# Mutating an antibody Fv against a Legionella GspH domain protein

The binder covers a stretch of β-strands and adjoining loops on a general secretion pathway GspH domain-containing protein from Legionella. On the strands, nonpolar and aromatic side chains lie among several arginines, while one loop presents a phenylalanine followed by polar residues.

Target sequence: MFTLLLSFYLGMNANNQLKTQLFVAQHRLTQAIHYARNQALVKHSVLILHPVEQGNWAKGMVLFKDPGEHRFSHQQEVVYEWHELGGPLTITWSGFHSQDALIFSHALGHAAANGYFSIAYQGVELGRIVINRLGRLRVVNYI

Starting Fv: VH: QITLKESGPTLVKPTQTLTLTCTFSGFSRSDASPWDSWIRQPPGKALEWLALIDDFGDVENNPSLKSRLTVTKDTSKNQVVLTMTNMDPVDTATYYCARTEKNGYLEYWGQGTLVTVSS VL: DIQMTQSPSSLSTSVGDRVTITCRASQGILNSLAWYQQKPGKAPKLLIYESKKLQSGVASRFSGSGSGTDFTFTISSLQPEDVATYFCQQNYEYPLTFGQGTKLEIK

Here is the predicted structure of the unmutated complex.
Amino acid sequence: MFTLLLSFYLGMNANNQLKTQLFVAQHRLTQAIHYARNQALVKHSVLILHPVEQGNWAKGMVLFKDPGEHRFSHQQEVVYEWHELGGPLTITWSGFHSQDALIFSHALGHAAANGYFSIAYQGVELGRIVINRLGRLRVVNYI
Amino acid sequence: QITLKESGPTLVKPTQTLTLTCTFSGFSRSDASPWDSWIRQPPGKALEWLALIDDFGDVENNPSLKSRLTVTKDTSKNQVVLTMTNMDPVDTATYYCARTEKNGYLEYWGQGTLVTVSS
Amino acid sequence: DIQMTQSPSSLSTSVGDRVTITCRASQGILNSLAWYQQKPGKAPKLLIYESKKLQSGVASRFSGSGSGTDFTFTISSLQPEDVATYFCQQNYEYPLTFGQGTKLEIK
Repeated sequence: MFTLLLSFYLGMNANNQLKTQLFVAQHRLTQAIHYARNQALVKHSVLILHPVEQGNWAKGMVLFKDPGEHRFSHQQEVVYEWHELGGPLTITWSGFHSQDALIFSHALGHAAANGYFSIAYQGVELGRIVINRLGRLRVVNYI
Repeated sequence: QITLKESGPTLVKPTQTLTLTCTFSGFSRSDASPWDSWIRQPPGKALEWLALIDDFGDVENNPSLKSRLTVTKDTSKNQVVLTMTNMDPVDTATYYCARTEKNGYLEYWGQGTLVTVSS
Repeated sequence: DIQMTQSPSSLSTSVGDRVTITCRASQGILNSLAWYQQKPGKAPKLLIYESKKLQSGVASRFSGSGSGTDFTFTISSLQPEDVATYFCQQNYEYPLTFGQGTKLEIK
């Protein structure tokens, strides 16, 4: 009886912690996306949002100015940097043009920001953020 | 199985309006992030992207054709509709609809429909 | 608009040969490039996405490489069923644009 109640209580607290971590990660990503889009407009330039660690955005990300060659690489002119977005979470991007980075431009023809972030814990997807080129966002929760 | 099928007229007179419908079947998730595109291919020529409608219902058009194109959704019928005004013989082509699944690529294509514009 | 230029426009070679097709973008597109196969009377089929990633269900003899402006598509050992026209496509910015195609035939 006591052992079952303790196990149930600990399970409830772990699930609430994941929901909180998901919400915080989604909120920080949303703010970063809006910031990056606004900076590309203000600077009249192409900006690239790239993870610090390839394939996992939860470890941080960097916004930098395209060096004019449009090459897929981490570049010199950093506009802003985010550290540690999701703790134990894995955050990946699946984009219309690239799986590795988001590209923001003031030009209306640019397609590169369409896509979604997937947010997972130990391989299980917890939620998403869906983005279109016009800056519309949809937050999806699976927990 | 996910399938797409284009339907509409196969013969159109110059200056008339073309309306094509893409019907989707076999999809199991409505909260996926689909992008639906219209693409055409004139006989023996390259593919030309016409338009896209995203999960939000927002539309991107090929700017060379923007004034002639309208793309709408009818979610109750699982359909996406292309309307193209002022048809000309140079618009003779096979018209395809295509859907991007979760990973951002045009994986699902309809069989295509040949539309002939005769003068 | 981003122009995609393929080379060669046609190619005739033997079963078992290595096939190479190139695609050049008129400006940098990072790795935002796909390769399609189209057989006569059929819709295109996606083979390669994001320059080098193999689509699920596609044979491992197909590969892609490149970034920026210069991209390469390779069939390591040509098979009879690979007779088709091959297209590159950029999805970096609208309008989405395709290469003019490379028609591949067997001698």

All structures here are computer models, and the binding outcomes are predictions drawn from them, not measurements. Binder residues are marked HC for the heavy chain or LC for the light chain, and unmarked residues belong to the target. Numbering is sequential along each chain and follows no antibody scheme.

In the starting complex, HC W35, HC L52, LC N91, LC Y94 and LC L96 surround the target's F96. In CDR-H2, HC F56 lies across the strands, while HC D55, HC D58 and HC E60 pair with R138, R136 and R133, respectively. Each mutant is made from the best design so far, and its mutations are carried forward only if it improves on that design.

1. HC N103Y is predicted to make the Fv neither tighter nor looser than the starting design. This CDR-H3 residue trades a backbone hydrogen bond to Q99 for packing against S94. Elsewhere, light-chain hydrogen bonds to Q99 and D100 disappear, and HC S33 gains one to R138. The gains and losses may cancel, and the asparagine stays.

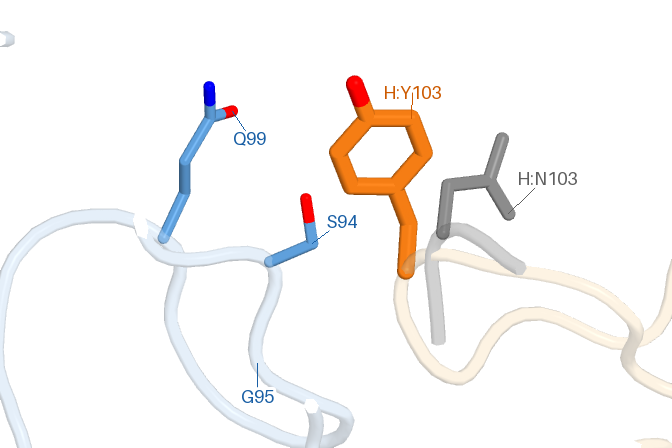
HC N103Y, with the old side chain in gray, the new one in orange, and target residues S94, G95 and Q99 in blue. In every panel, a dashed line is a polar contact in that particular model; only those that persist from model to model count as bonds in the text.

2. HC E60I/LC E93K roughly matches the best design so far in predicted binding. The isoleucine in CDR-H2 gives up the salt bridge to R133 and rests against F96 and H97, while the lysine in CDR-L3 loses contact with H110. The Fv shifts, and HC D54 bonds to N114 in place of N132. New packing may offset the lost charge pair, but neither mutation is kept.

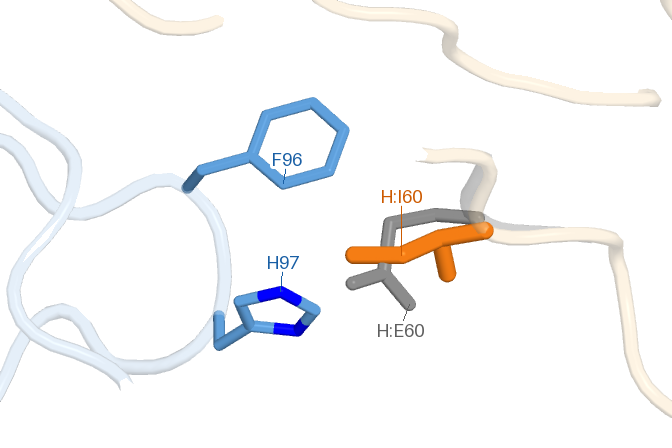
HC E60I near target F96 and H97, with the old binder overlaid on the new pose.

3. With HC D55H, modeled engagement of the target is essentially unchanged. The salt bridge to R138 gives way to contact between the histidine and V130, and neighboring HC D54 loses its hydrogen bond to N132. A negative charge therefore seems dispensable at this position.

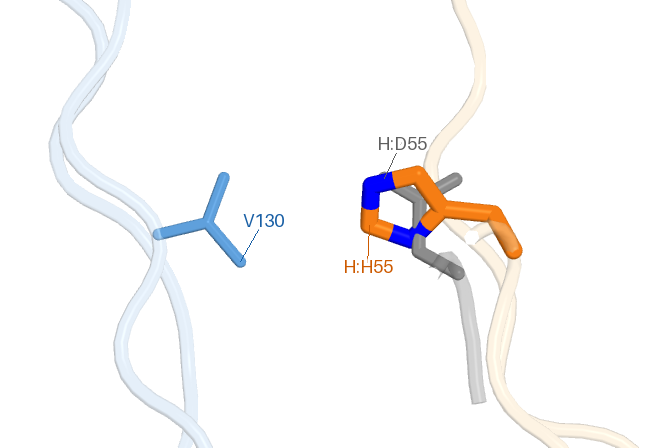
HC D55H beside target V130, with the old binder overlaid on the new pose.

4. For HC D58Y/G104V, predicted affinity is severely compromised. The aspartate hydrogen-bonds to N132, lies against L134 and pairs with R136, whereas the CDR-H3 glycine only grazes G95 and F96. The mutant cannot be placed reliably on the target, so its contacts are unknown. Replacing a short, well-connected acid with a large neutral ring is a plausible cause, although the valine may contribute.

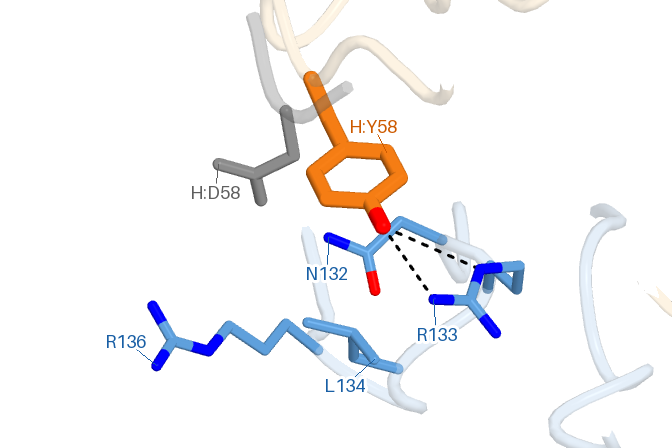
HC D58Y with target N132, R133, L134 and R136.

5. HC L52M/D58S is expected to make a far looser binder than the best design so far. Again, no dependable arrangement of the complex emerges. Serine is small and polar but cannot form the salt bridge to R136, and methionine puts a more flexible side chain where leucine meets F96. Either could be responsible, though the loss of HC D58 is shared with the previous mutant.

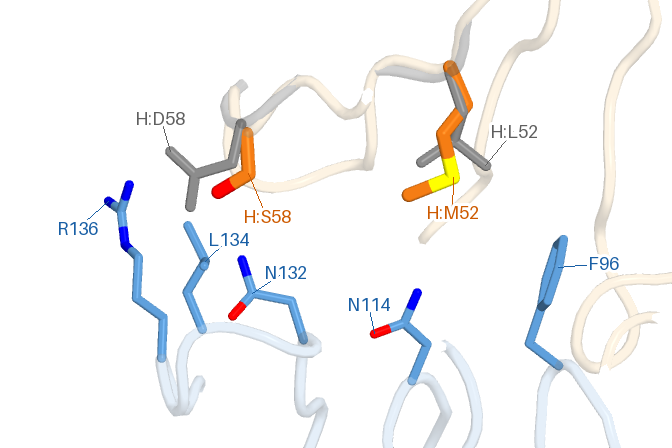
HC L52M/D58S overlaid on the earlier design's pose, with target F96, N114, N132, L134 and R136.

6. LC N31T/N91S stands about level with the best design so far in predicted binding. In CDR-L1, threonine loses the hydrogen bond to D100. In CDR-L3, serine only brushes F96 and H97, where asparagine both touches F96 and bonds to its backbone. These polar contacts appear to add little, perhaps because water can satisfy the same groups.

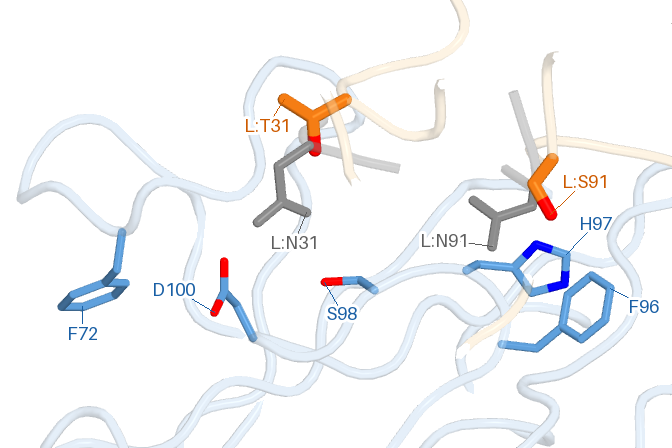
LC N31T/N91S with target F72, F96, H97, S98 and D100.

7. With HC G104L/LC E50T, computed engagement holds about steady. The leucine reaches S94, G95 and Y116, while the threonine in CDR-L2 gives up contacts with S98 and Q99 and removes a negative charge near D100. The Fv shifts, and HC L52 leaves F96. A larger side chain can thus be accommodated at HC position 104, though with no net benefit in this pairing.

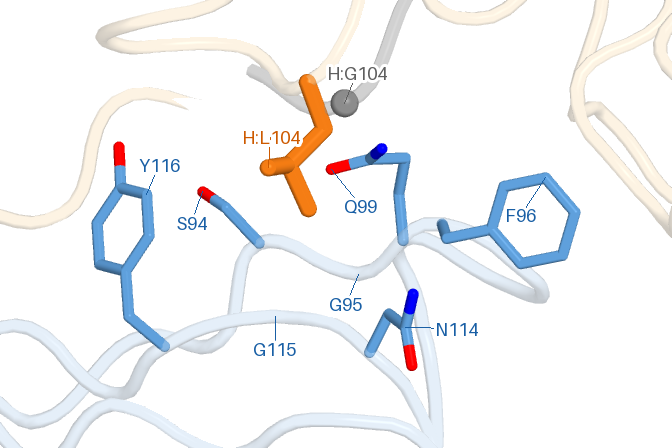
HC G104L among target residues including S94, G95, F96 and Y116.

8. For HC S33P, predicted affinity is improved. The proline in CDR-H1 keeps the serine's contact with Y116 and adds V130. Nearby, HC A32 now meets Y116, the backbone of HC D31 bonds to R128, and HC R29 no longer sits close to that like-charged arginine. The nonpolar ring probably suits this patch and may also favor a useful loop shape. This mutant becomes the best design so far.

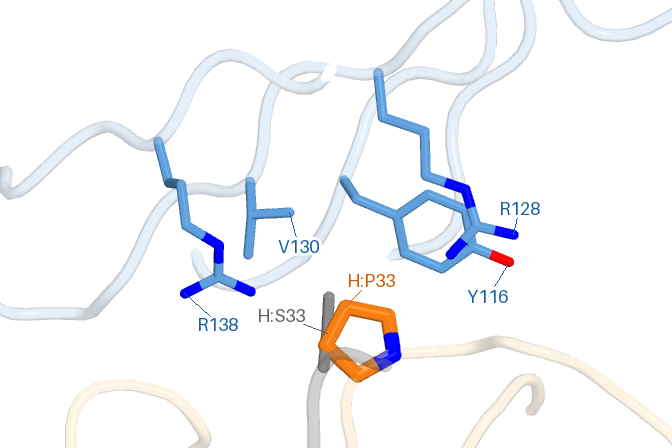
HC S33P with target Y116, R128, V130 and R138.

9. HC F56L is predicted to make a much looser binder than the proline-bearing design. The phenylalanine spans V130, N132, R136, L137 and R138, and with leucine the Fv has no well-defined position on the target. Both residues are hydrophobic, so the broad, flat ring is probably what matters. Aromatic faces generally pack well against arginine side chains.

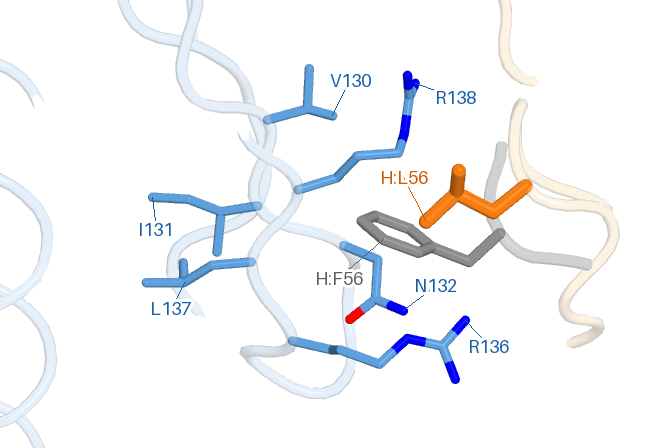
HC F56L with target V130, I131, N132, R136, L137 and R138.

10. HC A32V/D58E falls far short of the best design so far in predicted binding. The complex is too uncertain for its contacts to be read. Glutamate keeps the charge but adds a methylene, which may prevent it from engaging N132 and R136 together. Alternatively, valine may crowd the place where alanine meets Y116.

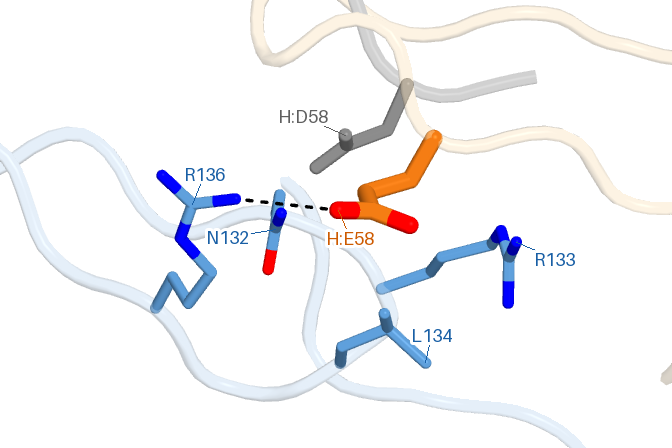
HC D58E with target N132, R133, L134 and R136.

11. With HC D31W/LC E50H, modeled engagement wanes sharply. The tryptophan lies against Y142, and the backbone hydrogen bond to R128 is lost. The histidine still touches and bonds to Q99 but leaves S98. Since LC E50T is tolerated in mutant 7, the bulky change in CDR-H1 is a reasonable suspect, but neither mutation is tested alone.

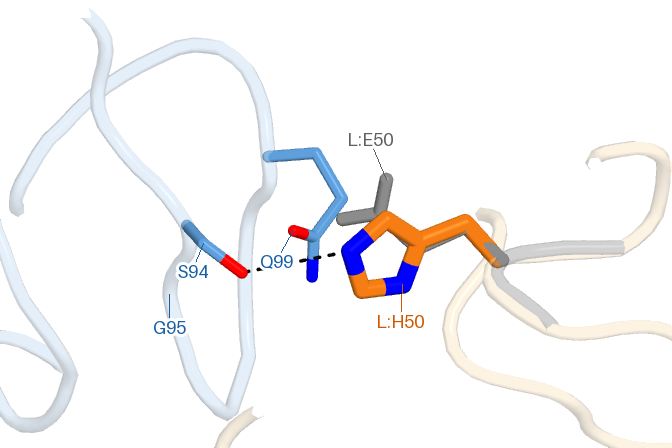
LC E50H near target S94, G95 and Q99, with the old binder overlaid on the new pose.

12. HC S30A/Y105A outperforms the best design so far in predicted binding. The CDR-H1 serine has no lasting contact with the target, the CDR-H3 tyrosine only skims H97, and neither alanine makes a steady contact. Packing of HC A32 against Y116 and of HC E60 against R133 is lost, so the contacts do not explain the gain. Both mutations are carried forward with HC S33P.

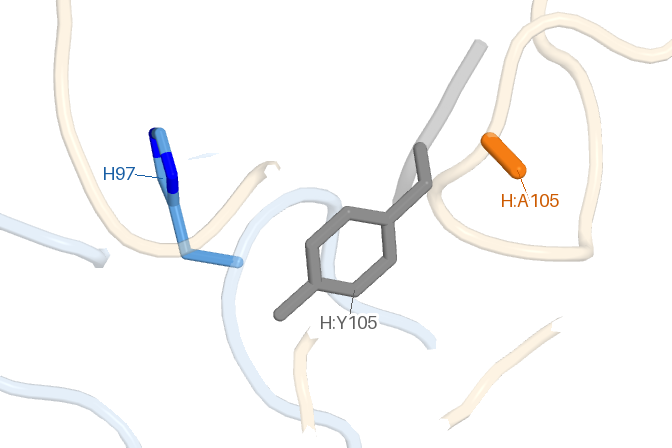
HC Y105A beside target H97.

13. HC F56M is expected to make a far looser binder than the best design so far. Methionine still reaches V130, N132, R136 and R138, but it misses I131 and L137, and LC Y94 loses its hydrogen bond to N114. Together with the leucine mutant, this suggests that a nonaromatic side chain cannot cover the strands as the ring does.

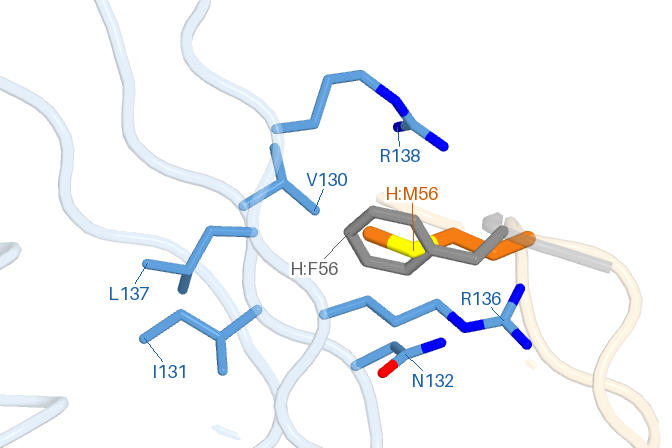
HC F56M with target V130, I131, N132, R136, L137 and R138.

14. HC P33L/E60D is computed to bind about as well as the best design so far. Leucine touches Y116 and V130 as proline does, and the shorter acid keeps the salt bridge to R133. The earlier benefit of proline may therefore owe more to nonpolar contact than to backbone rigidity. Neither mutation is kept.

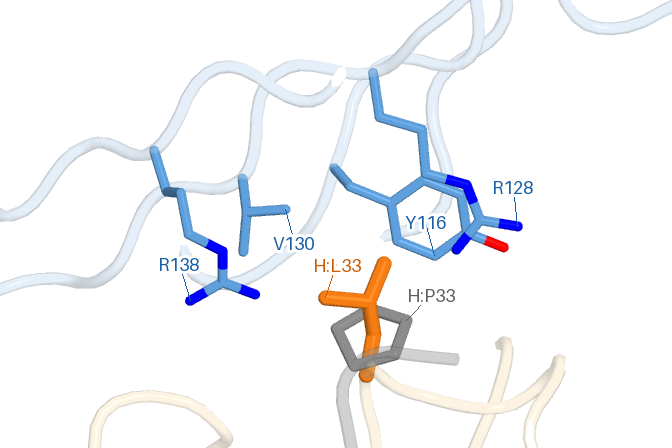
HC P33L with target Y116, R128, V130 and R138.

15. With HC D58V/LC E93S, predicted engagement weakens. Valine retains the contact with L134 but loses the bonds to N132 and R136, and HC D54 also lets go of N132. The serine gives up a hydrogen bond to H110. Because LC E93K is tolerated in mutant 2, the disrupted polar network in CDR-H2 is the likelier cause.

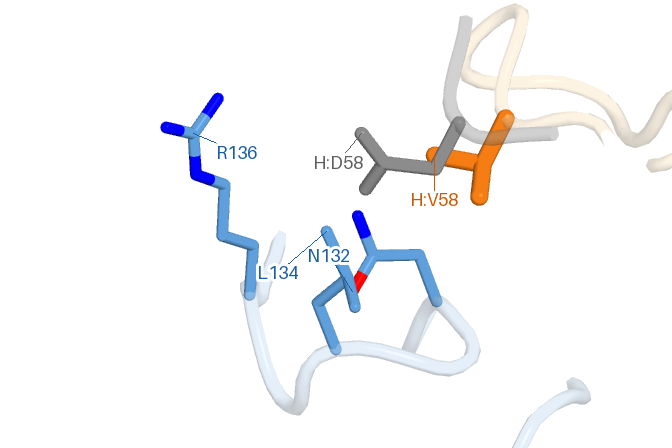
HC D58V with target N132, L134 and R136.

16. For HC W35Y, predicted affinity is essentially unaltered. The CDR-H1 tryptophan contacts F96, N114 and G115, while tyrosine stays against F96 and hydrogen-bonds to the backbone of G115. The smaller aromatic residue appears to be an adequate substitute, but it brings no advantage and the tryptophan stays.

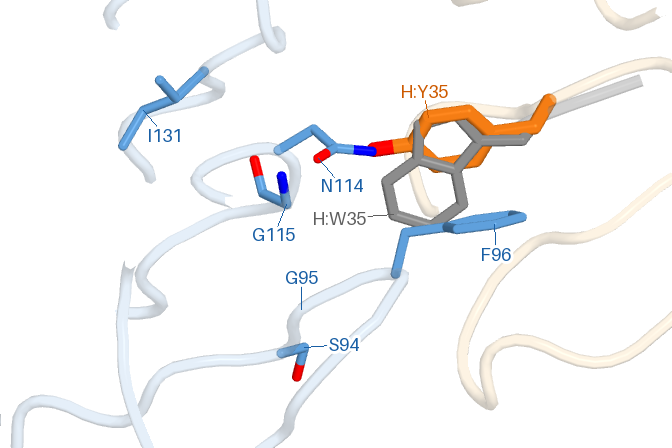
HC W35Y among target residues including F96, N114 and G115.

17. HC D55I/LC Y92T is predicted to make a tighter binder than the best design so far. Isoleucine replaces the salt bridge to R138 with packing against that same residue. Threonine in CDR-L3 loses the hydrogen bond to H70 but keeps the backbone bond to H97. Arginine's long side chain can accept a nonpolar partner, which may spare the cost of stripping water from an aspartate, although the gain cannot be assigned to either mutation alone. Both are kept.

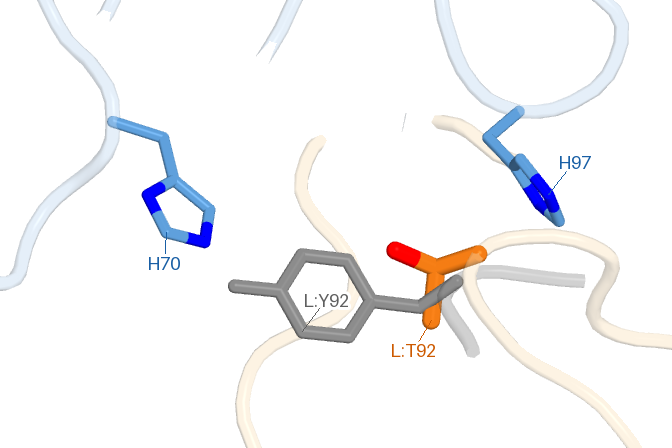
LC Y92T with target H70 and H97.

The best design overall is mutant 17, which carries HC S30A/S33P/D55I/Y105A and LC Y92T. It is predicted to bind far better than the starting Fv, and its interface is modeled with confidence.

Final Fv: VH: QITLKESGPTLVKPTQTLTLTCTFSGFSRADAPPWDSWIRQPPGKALEWLALIDIFGDVENNPSLKSRLTVTKDTSKNQVVLTMTNMDPVDTATYYCARTEKNGALEYWGQGTLVTVSS VL: DIQMTQSPSSLSTSVGDRVTITCRASQGILNSLAWYQQKPGKAPKLLIYESKKLQSGVASRFSGSGSGTDFTFTISSLQPEDVATYFCQQNTEYPLTFGQGTKLEIK

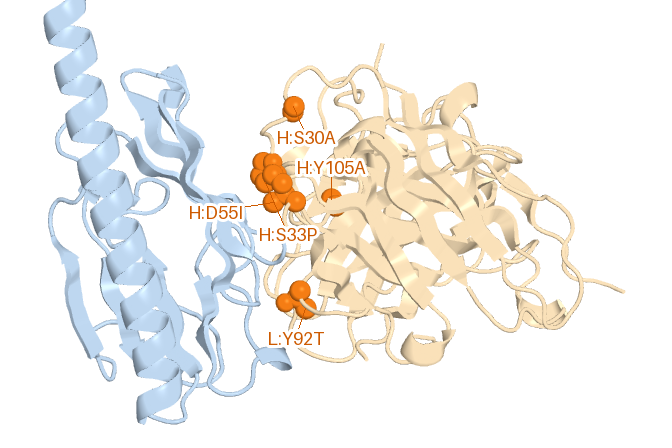
The final complex, with the target in pale blue, the binder in pale orange, and side chains that differ from the start as orange spheres.

Against this target, the predictions favor a binder that covers the strands around N132 and R136 with CDR-H2 and surrounds F96 with both chains. The clearest preference is for phenylalanine at HC position 56, where leucine and methionine are each very costly. Aspartate also appears important at HC position 58, where it links N132 and R136. Every mutant that replaces it fares worse, even with glutamate, although each carries a second mutation.

Around F96, the favored arrangement has tryptophan or tyrosine at HC position 35, together with HC L52, LC Y94 and LC L96, the last two of which are untested. Proline or leucine at HC position 33 suits Y116 and V130. Alanines at HC positions 30 and 105 are favored as a pair, as is HC I55 with LC T92. Either acid at HC position 60 can pair with R133, but that salt bridge, the one to R138 and several light-chain hydrogen bonds appear replaceable. The changes to avoid, on these predictions, are removing the ring of HC F56, altering the length or charge of HC D58, and combining HC D31W with LC E50H.